# Design review of a nanobody against dynein light chain roadblock

Target, dynein light chain roadblock: MAEVEETLKRIQSQNGVQGIIIVNTEGIPIKTTLDNASTVQYAGLIHQLVMKARSTVRDIDPQNDLTFLRVRSKKNEIMIAPDKDYFLIVIQNPSD

Starting nanobody, numbered sequentially along the chain: QVQLVESGGGLVQAGGSLRLSCAASGRNFSIVADAWFRRAPGKEREFVAAIILDDGEEYYTDSVKGRFTISRDHAKNTVSLQMNSLRPEDTAVYYCAADRYDETTGKWRTSWGQGTRVTVSA

Structure prediction before any mutation:
């Protein structure tokens, strides 16, 4: 976990990054740079969204799998990188 | 292999309290986080609370915040959920979960208990 903490610090220091959350595949928040209420809210909602996105990708092509999900909204962009055992969630400023 | 055993469930009247416990045993594991989930009749399992071993941070779903407290006894390798001001909506089977590193496979895994039933009567 020390290596993960160093990675979080590097990403958080990048321009435009608002927050970072690591969530396991069952939806347990593991590490965060946000407050606890926001962390639980993002972890739960993003877990549901990722499961549906993965299902959609697999339904279209059973030999495929989701590797990255980006959700752009008026106020921010949420980047989600599923890893084998965890989801990395990065909230950042809009790229526009 | 990690084994998780829950205890402390039962029948209680609304407004009452229960304390759930979960004991972890086994070898070749490192626990990162302990958590409680619950499944109400006809519903999917939902997150209730978690405590992170590394920094002691606690997380709660909104519906239980202020009423439930998760805690850990490091010496006994147990995690507890103190449930106060119980409501009929809290009726569910409660599962403890442990996010752990399996030193044998080099993979992160979630281990689950068998569940303990909590019934809150009106």
């Amino acid at each position: 976990m020390a290596e993960v903490e160093e990675t979080l610090k590097r990403i958080q220091s990048q321009n435009g990054v608002q927050g970072i959350i690591i969530v396991n595949t069952e939806g347990i928040p593991i590490k965060t740079t946000l407050d606890n209420a926001s962390t639980v809210q993002y972890a739960g909602l993003i877990h549901q969204l990722v499961m549906k996105a993965r299902s959609t990708v697999r339904d279209i092509d059973p030999q495929n799998d989701l590797t990255f999900l980006r959700v752009r909204s008026k106020k921010n962009e949420i980047m989600i990188a599923p890893d084998k055992d965890y989801f990395l969630i990065v909230i950042q400023n809009p790229s526009d | 292999q990690v084994q998780l055993v829950e205890s402390g469930g039962g029948l209680v009247q609304a407004g009452g309290s229960l304390r759930l416990s979960c004991a972890a045993s086994g070898r070749n594991f490192s626990i990162v986080a302990d958590a409680w989930f619950r499944r109400a009749p006809g519903k999917e399992r939902e997150f209730v609370a978690a405590i992170i071993l590394d920094d002691g941070e606690e997380y709660y779903t909104d519906s239980v915040k202020g009423r439930f407290t998760i805690s850990r006894d490091h010496a006994k390798n147990t995690v507890s959920l103190q449930m106060n001001s119980l409501r009929p909506e809290d009726t569910a089977v409660y599962y403890c979960a442990a996010d752990r590193y399996d030193e044998t496979t080099g993979k992160w895994r979630t281990s689950w208990g068998q569940g303990t039933r909590v019934t809150v009567s009106a």

All structures and outcomes here were computed, not measured in an assay.

Step 1. The D54R variant was predicted to bind far worse than the starting design. Binder Asp54, in CDR2, had formed a salt bridge with target Lys31 while lying near the like-charged Glu5. Arginine might have suited Glu5, but the variant could not be placed reliably, suggesting that the pairing with Lys31 mattered more. The start remained the best design so far.

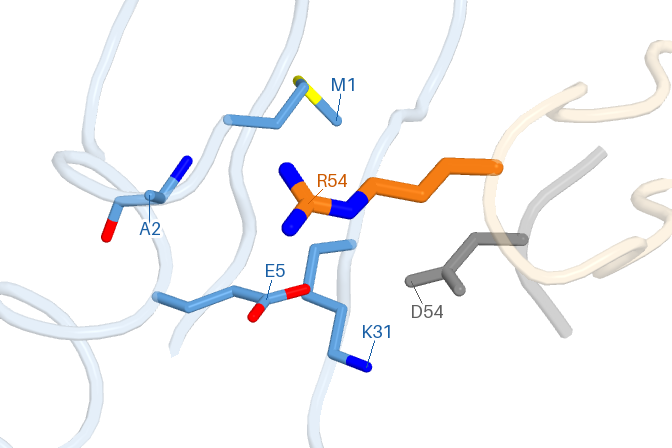
D54R is shown near target Glu5 and Lys31, with the old side chain gray, the new one orange and target residues blue. Throughout, dashed lines are the polar contacts of just the one model drawn; the text goes by what most predictions agree on, which may be fewer bonds.

Step 2. The A50V form was expected to grip the target far less tightly and was dropped. Binder Ala50, in CDR2, had only grazed target Ile28. Valine gave no dependable binding geometry, so that light contact probably did not mean there was room to fill.

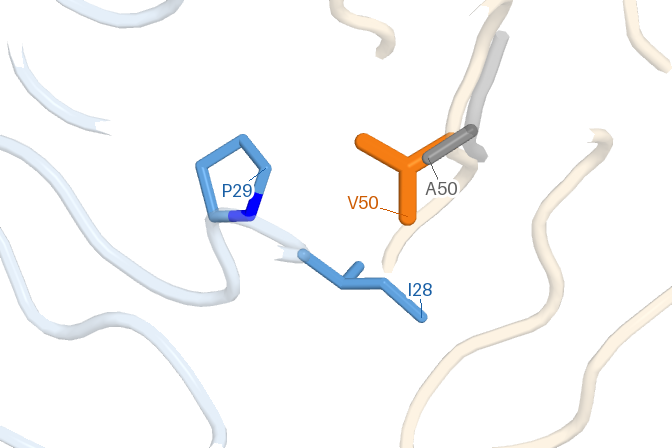
A50V is shown beside target Ile28 and Pro29.

Step 3. For K107Y/W108L, predicted binding was sharply down. In the binder's CDR3, Lys107 had brushed target Asp85, while Trp108 had rested against Asp85 and Tyr86 and made a backbone hydrogen bond to Asp85. No convincing complex emerged, and neither substitution was kept. Losing the aromatic ring was a plausible cause, though the two effects could not be separated.

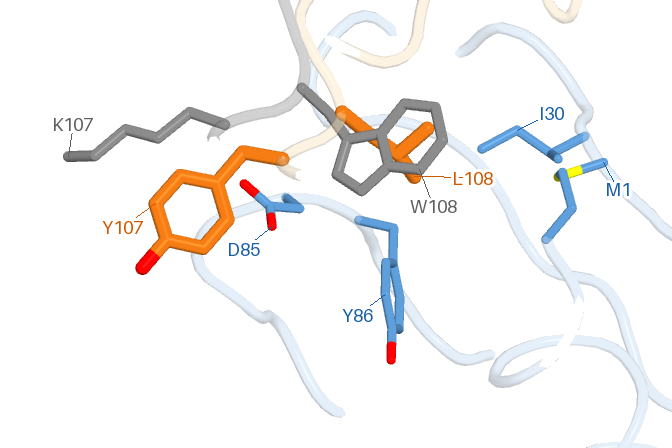
K107Y/W108L is shown with target Met1, Ile30, Asp85 and Tyr86.

Step 4. D99H left the modelled hold on the target much looser. Binder Asp99, in CDR3, had hydrogen-bonded to target Asn24 and Tyr86 and lain against Asn24 and Ile30. With histidine, the binder's position became uncertain, perhaps because the ring could not reproduce the bonds of a compact carboxylate. Aspartate stayed.

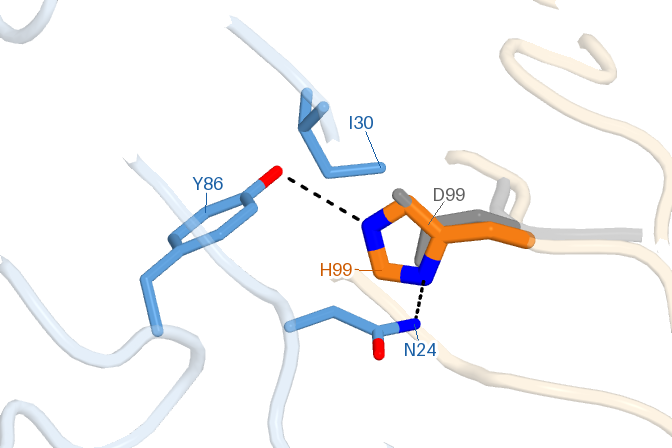
D99H is shown among target Asn24, Ile30 and Tyr86.

Step 5. A50K severely hurt predicted binding and was discarded. A long, charged side chain replaced the binder's methyl group near target Ile28, and no trustworthy arrangement resulted. Together with the valine result, this suggested a cramped site that favored a very small residue.

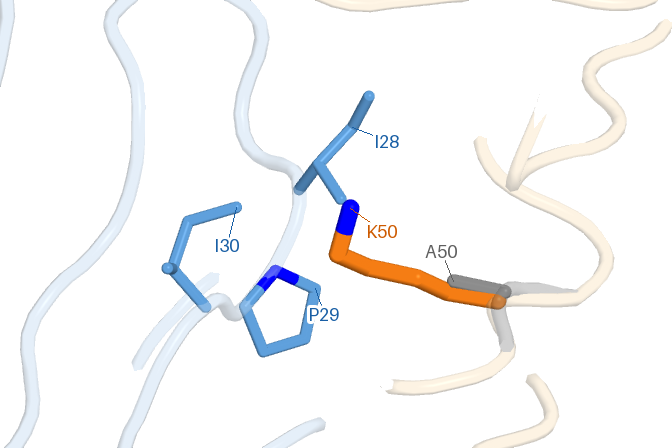
A50K is laid onto the earlier design's pose beside target Ile28, Pro29 and Ile30.

Step 6. D99L caused a large unfavorable shift in computed binding and was set aside. Leucine resembles the binder's aspartate in shape, but its side chain cannot hydrogen-bond to target Asn24 or Tyr86. The lack of a well-defined complex implied that shape alone was insufficient here.

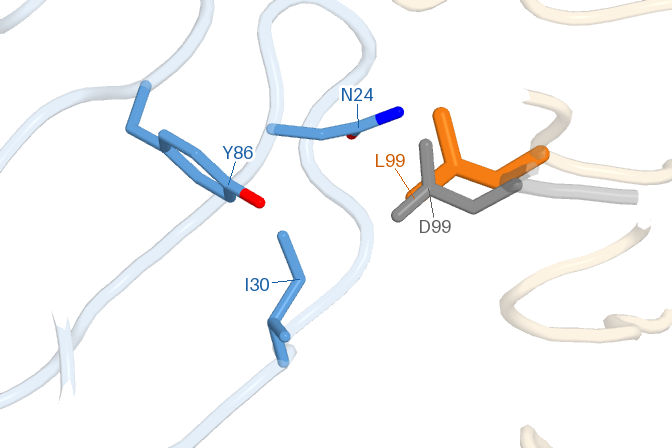
D99L is shown with target Asn24, Ile30 and Tyr86.

Step 7. Next to the best design so far, V32A/D99I was predicted to bind far worse. It shortened binder Val32, a CDR1 residue in glancing contact with target Ile30, and removed the carboxylate that had bonded to target Asn24 and Tyr86. The variant had no clear placement and was dropped. Losing Asp99 could have been enough, leaving the effect of V32A unknown.

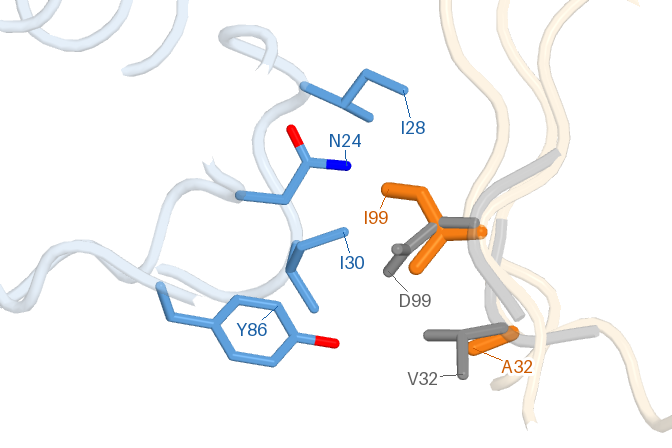
V32A/D99I is laid onto the earlier design's pose near target Asn24, Ile30 and Tyr86.

Step 8. The A33F form had a much weaker predicted grip. Binder Ala33, in CDR1, had lightly touched target Ile28 and Ile30. Those nonpolar neighbors might suit phenylalanine chemically, but no reliable complex formed, possibly because the ring was too bulky. Alanine was retained.

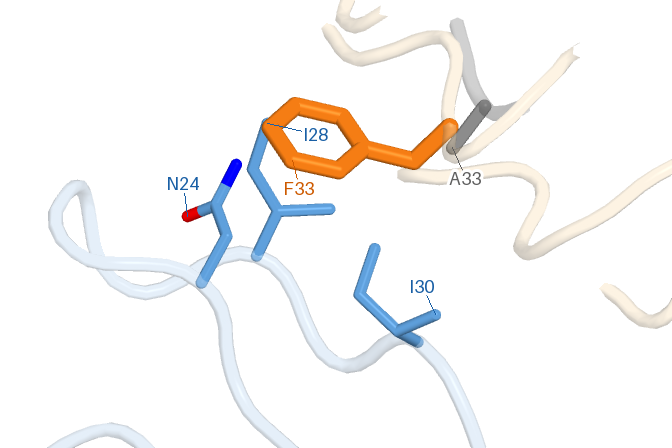
A33F is laid onto the earlier design's pose beside target Asn24, Ile28 and Ile30.

Step 9. With E58T/D99H, computed binding fell steeply. Binder Glu58, in CDR2, had made a backbone hydrogen bond to target Asn36, which threonine could in principle preserve, but the variant's contacts were too uncertain to read. Since D99H alone had been very damaging, the result showed only that E58T did not rescue it. Neither was kept.

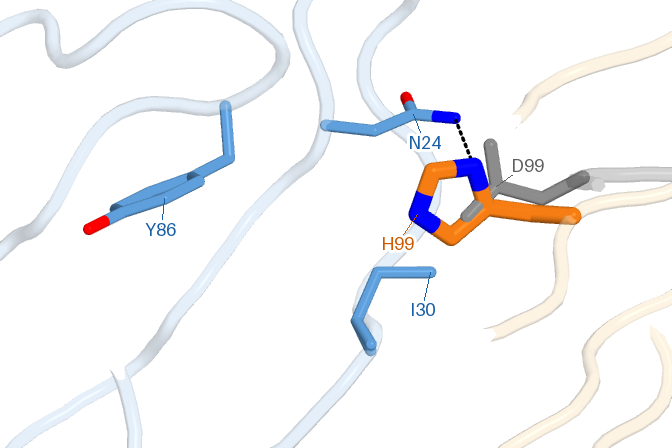
D99H is shown next to target Asn24, Ile30 and Tyr86.

Step 10. Y59W greatly loosened the predicted hold and was rejected. Binder Tyr59, in CDR2, had nestled against target Pro29 and Thr32 and the helical residues Asn36, Thr39 and Val40. Tryptophan yielded no credible fit, suggesting that its double ring exceeded the available space.

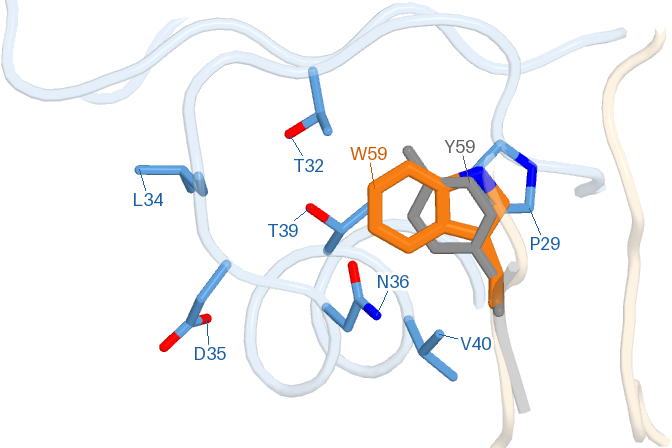
Y59W is shown against target Pro29, Thr32, Asn36, Thr39 and Val40.

Step 11. D99F badly hurt modelled binding. Phenylalanine added bulk to the binder near target Ile30 and offered no replacement for the hydrogen bonds to Asn24 and Tyr86. The complex was again poorly defined, consistent with a need for a small polar group. The start was still the best design so far.

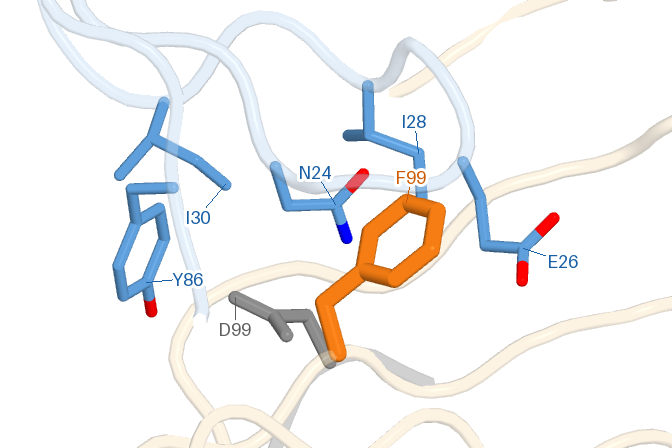
D99F is laid onto the earlier design's pose among target Asn24, Ile30 and Tyr86.

Step 12. K107R shifted predicted binding favorably. Where the binder's lysine had scarcely reached target Asp85, arginine lay against it and formed a salt bridge. Both side chains are positive, so the gain probably came from the longer reach and broader hydrogen-bonding end of arginine. K107R was carried forward.

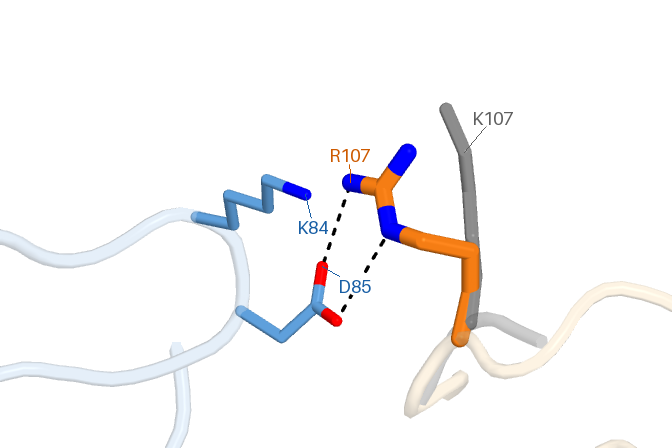
K107R is shown beside target Lys84 and Asp85.

Step 13. Compared with the best design so far, E57V/Y59L was predicted to bind better. In the binder's CDR2, Glu57 had hydrogen-bonded to target Asn36, whereas Val57 merely brushed Thr32. Binder Leu59 kept the tyrosine's contacts with target Pro29, Asn36, Thr39 and Val40 but lost Thr32, and binder Ile52 gained contact with target Ile30. The loop may have settled more snugly, although neither substitution could be credited alone. Both were carried forward.

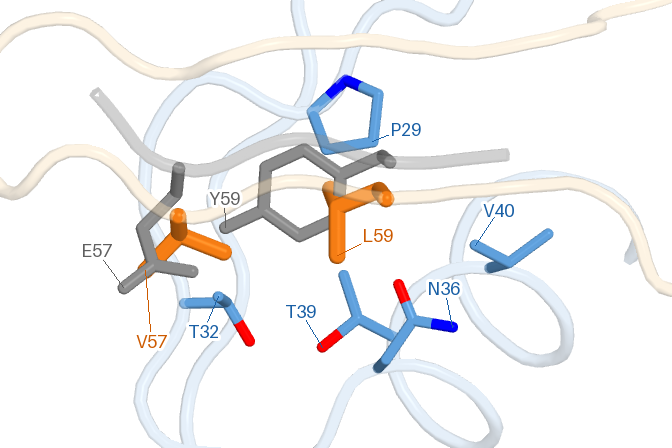
E57V/Y59L is shown with target Pro29, Thr32, Asn36, Thr39 and Val40.

Step 14. The D99M/R107N form was expected to grip far less tightly and was dropped. It removed two polar anchors from the binder: Asp99, then hydrogen-bonded to target Asn24, and Arg107, paired with target Asp85. Either loss could have contributed to the absence of a dependable complex.

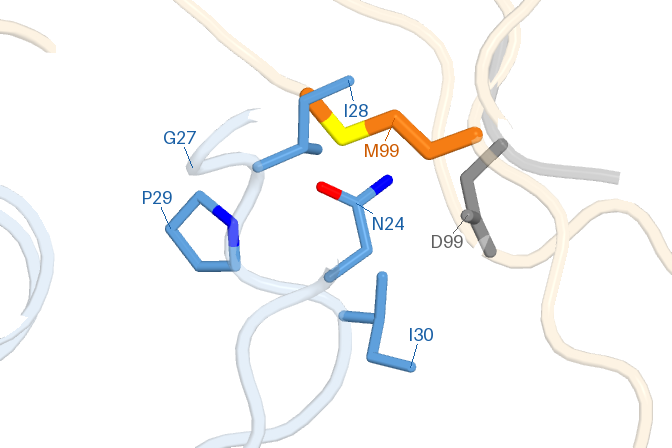
D99M is laid onto the earlier design's pose near target Asn24, Ile28 and Ile30.

Step 15. For L59T, predicted binding was far down. Binder Leu59 had covered target Pro29, Asn36, Thr39 and Val40, while the threonine variant could not be positioned with any certainty. Threonine was probably too short or too polar for this patch, and leucine stayed.

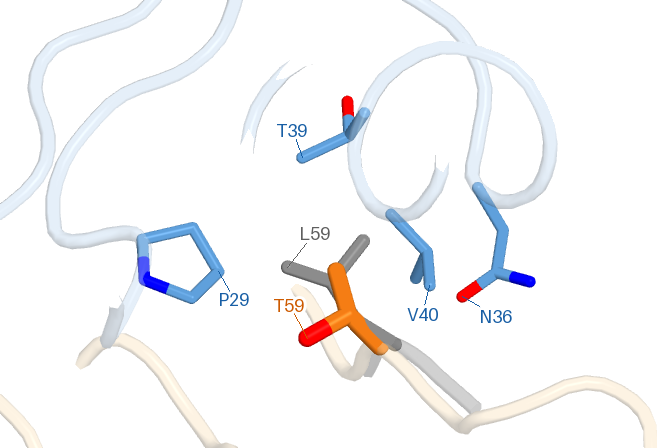
L59T is shown against target Pro29, Asn36, Thr39 and Val40.

Step 16. L59E/W108F left the computed hold much looser and was discarded. It introduced a charge where binder Leu59 had met target Pro29 and Val40, and shrank the ring that had met target Met1, Asp85 and Tyr86. No clear binding mode remained. Burying glutamate was a likely cost, but the effect of phenylalanine was not isolated.

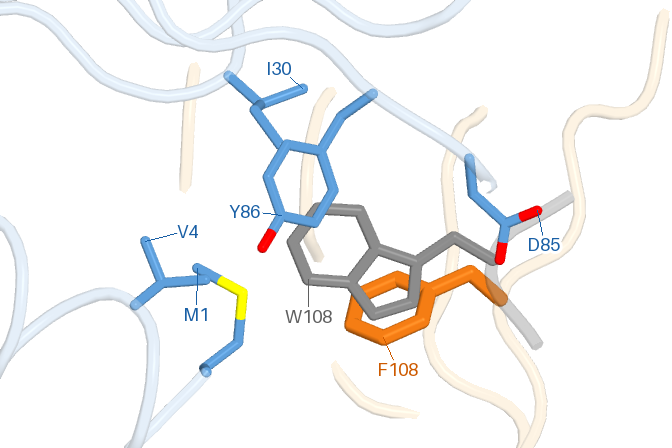
W108F is laid onto the earlier design's pose beside target Met1, Asp85 and Tyr86.

Step 17. W108Y helped predicted binding and was carried forward. Like tryptophan, binder Tyr108 rested against target Met1, Asp85 and Tyr86 and made a backbone hydrogen bond to Asp85. The unchanged contacts did not explain the gain, although they showed that a smaller aromatic side chain could reach the same residues.

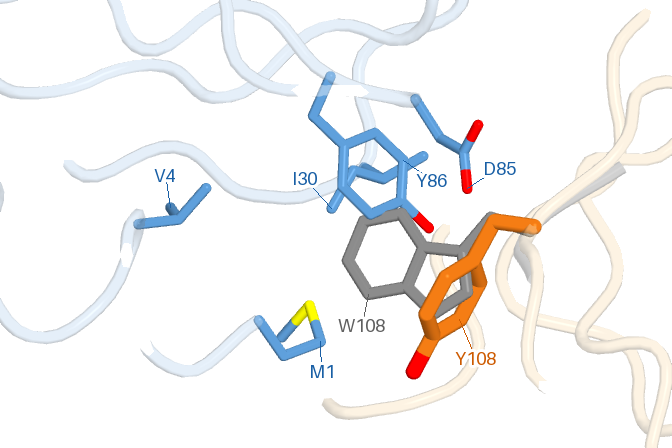
W108Y is shown with target Met1, Asp85 and Tyr86.

Step 18. L59I/R107I, placed in the best design so far, produced a large unfavorable shift in modelled binding. Binder Ile59 still touched target Pro29 and Thr39 but lost Asn36. Binder Ile107 gave up the salt bridge to target Asp85 and made no lasting contact. Both losses may have mattered, and neither substitution was kept.

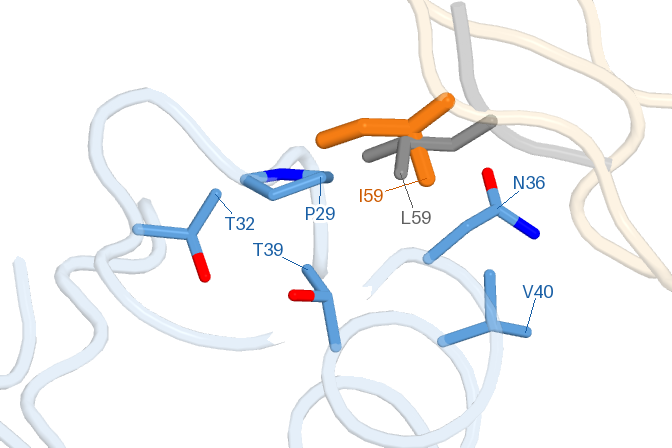
L59I is shown near target Pro29, Asn36, Thr39 and Val40.

Step 19. The Y108I variant was predicted to bind far worse and was rejected. Binder Ile108 kept its packing and backbone hydrogen bond with target Asp85 but lost Met1 and Tyr86. Elsewhere, a backbone hydrogen bond to target Asn36 passed from binder Tyr60 to Glu58, and binder Leu59 regained target Val40. These adjustments apparently could not make up for the broad surface of an aromatic ring.

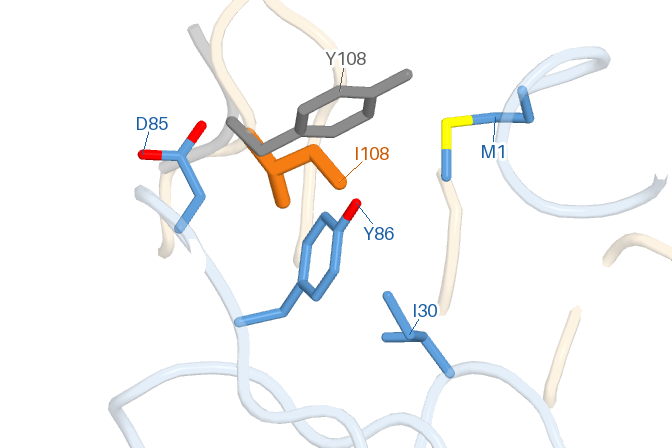
Y108I is shown beside target Met1, Ile30, Asp85 and Tyr86.

The best design overall came from step 17. It carried E57V/Y59L/K107R/W108Y and was predicted to bind far better than the start, with a confidently modelled interface.

Final sequence: QVQLVESGGGLVQAGGSLRLSCAASGRNFSIVADAWFRRAPGKEREFVAAIILDDGVELYTDSVKGRFTISRDHAKNTVSLQMNSLRPEDTAVYYCAADRYDETTGRYRTSWGQGTRVTVSA

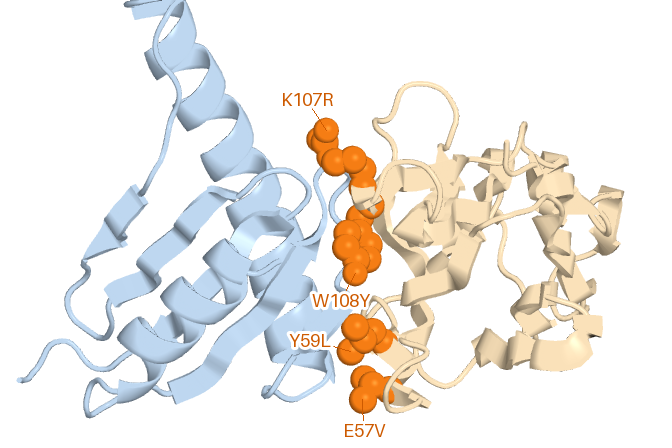
The whole final complex is shown with the target pale blue, the binder pale orange and the side chains that differ from the start as orange spheres.

Against this target, the predictions favored three features in the binder's CDR3: aspartate at 99 to hydrogen-bond with target Asn24 and Tyr86, arginine at 107 to pair with target Asp85, and an aromatic residue at 108, preferably tyrosine, to span target Met1, Asp85 and Tyr86. In CDR2 they favored leucine at 59, tested together with valine at 57, against target Pro29 and the helix bearing Asn36 and Thr39.

Positions that were never varied completed the modelled interface. Binder Ala35, Phe37, Phe47 and Ile52 covered the target's nonpolar Ile28, Pro29, Ile30 and Val40, while binder Arg45 and Arg109 formed salt bridges with target Glu26 and Asp85, respectively.

The predictions argued against enlarging binder Ala33 or Ala50, reversing the charge of Asp54, or replacing Asp99 with histidine or a nonpolar residue. They also disfavored tryptophan or threonine at binder position 59 and an aliphatic side chain at 108.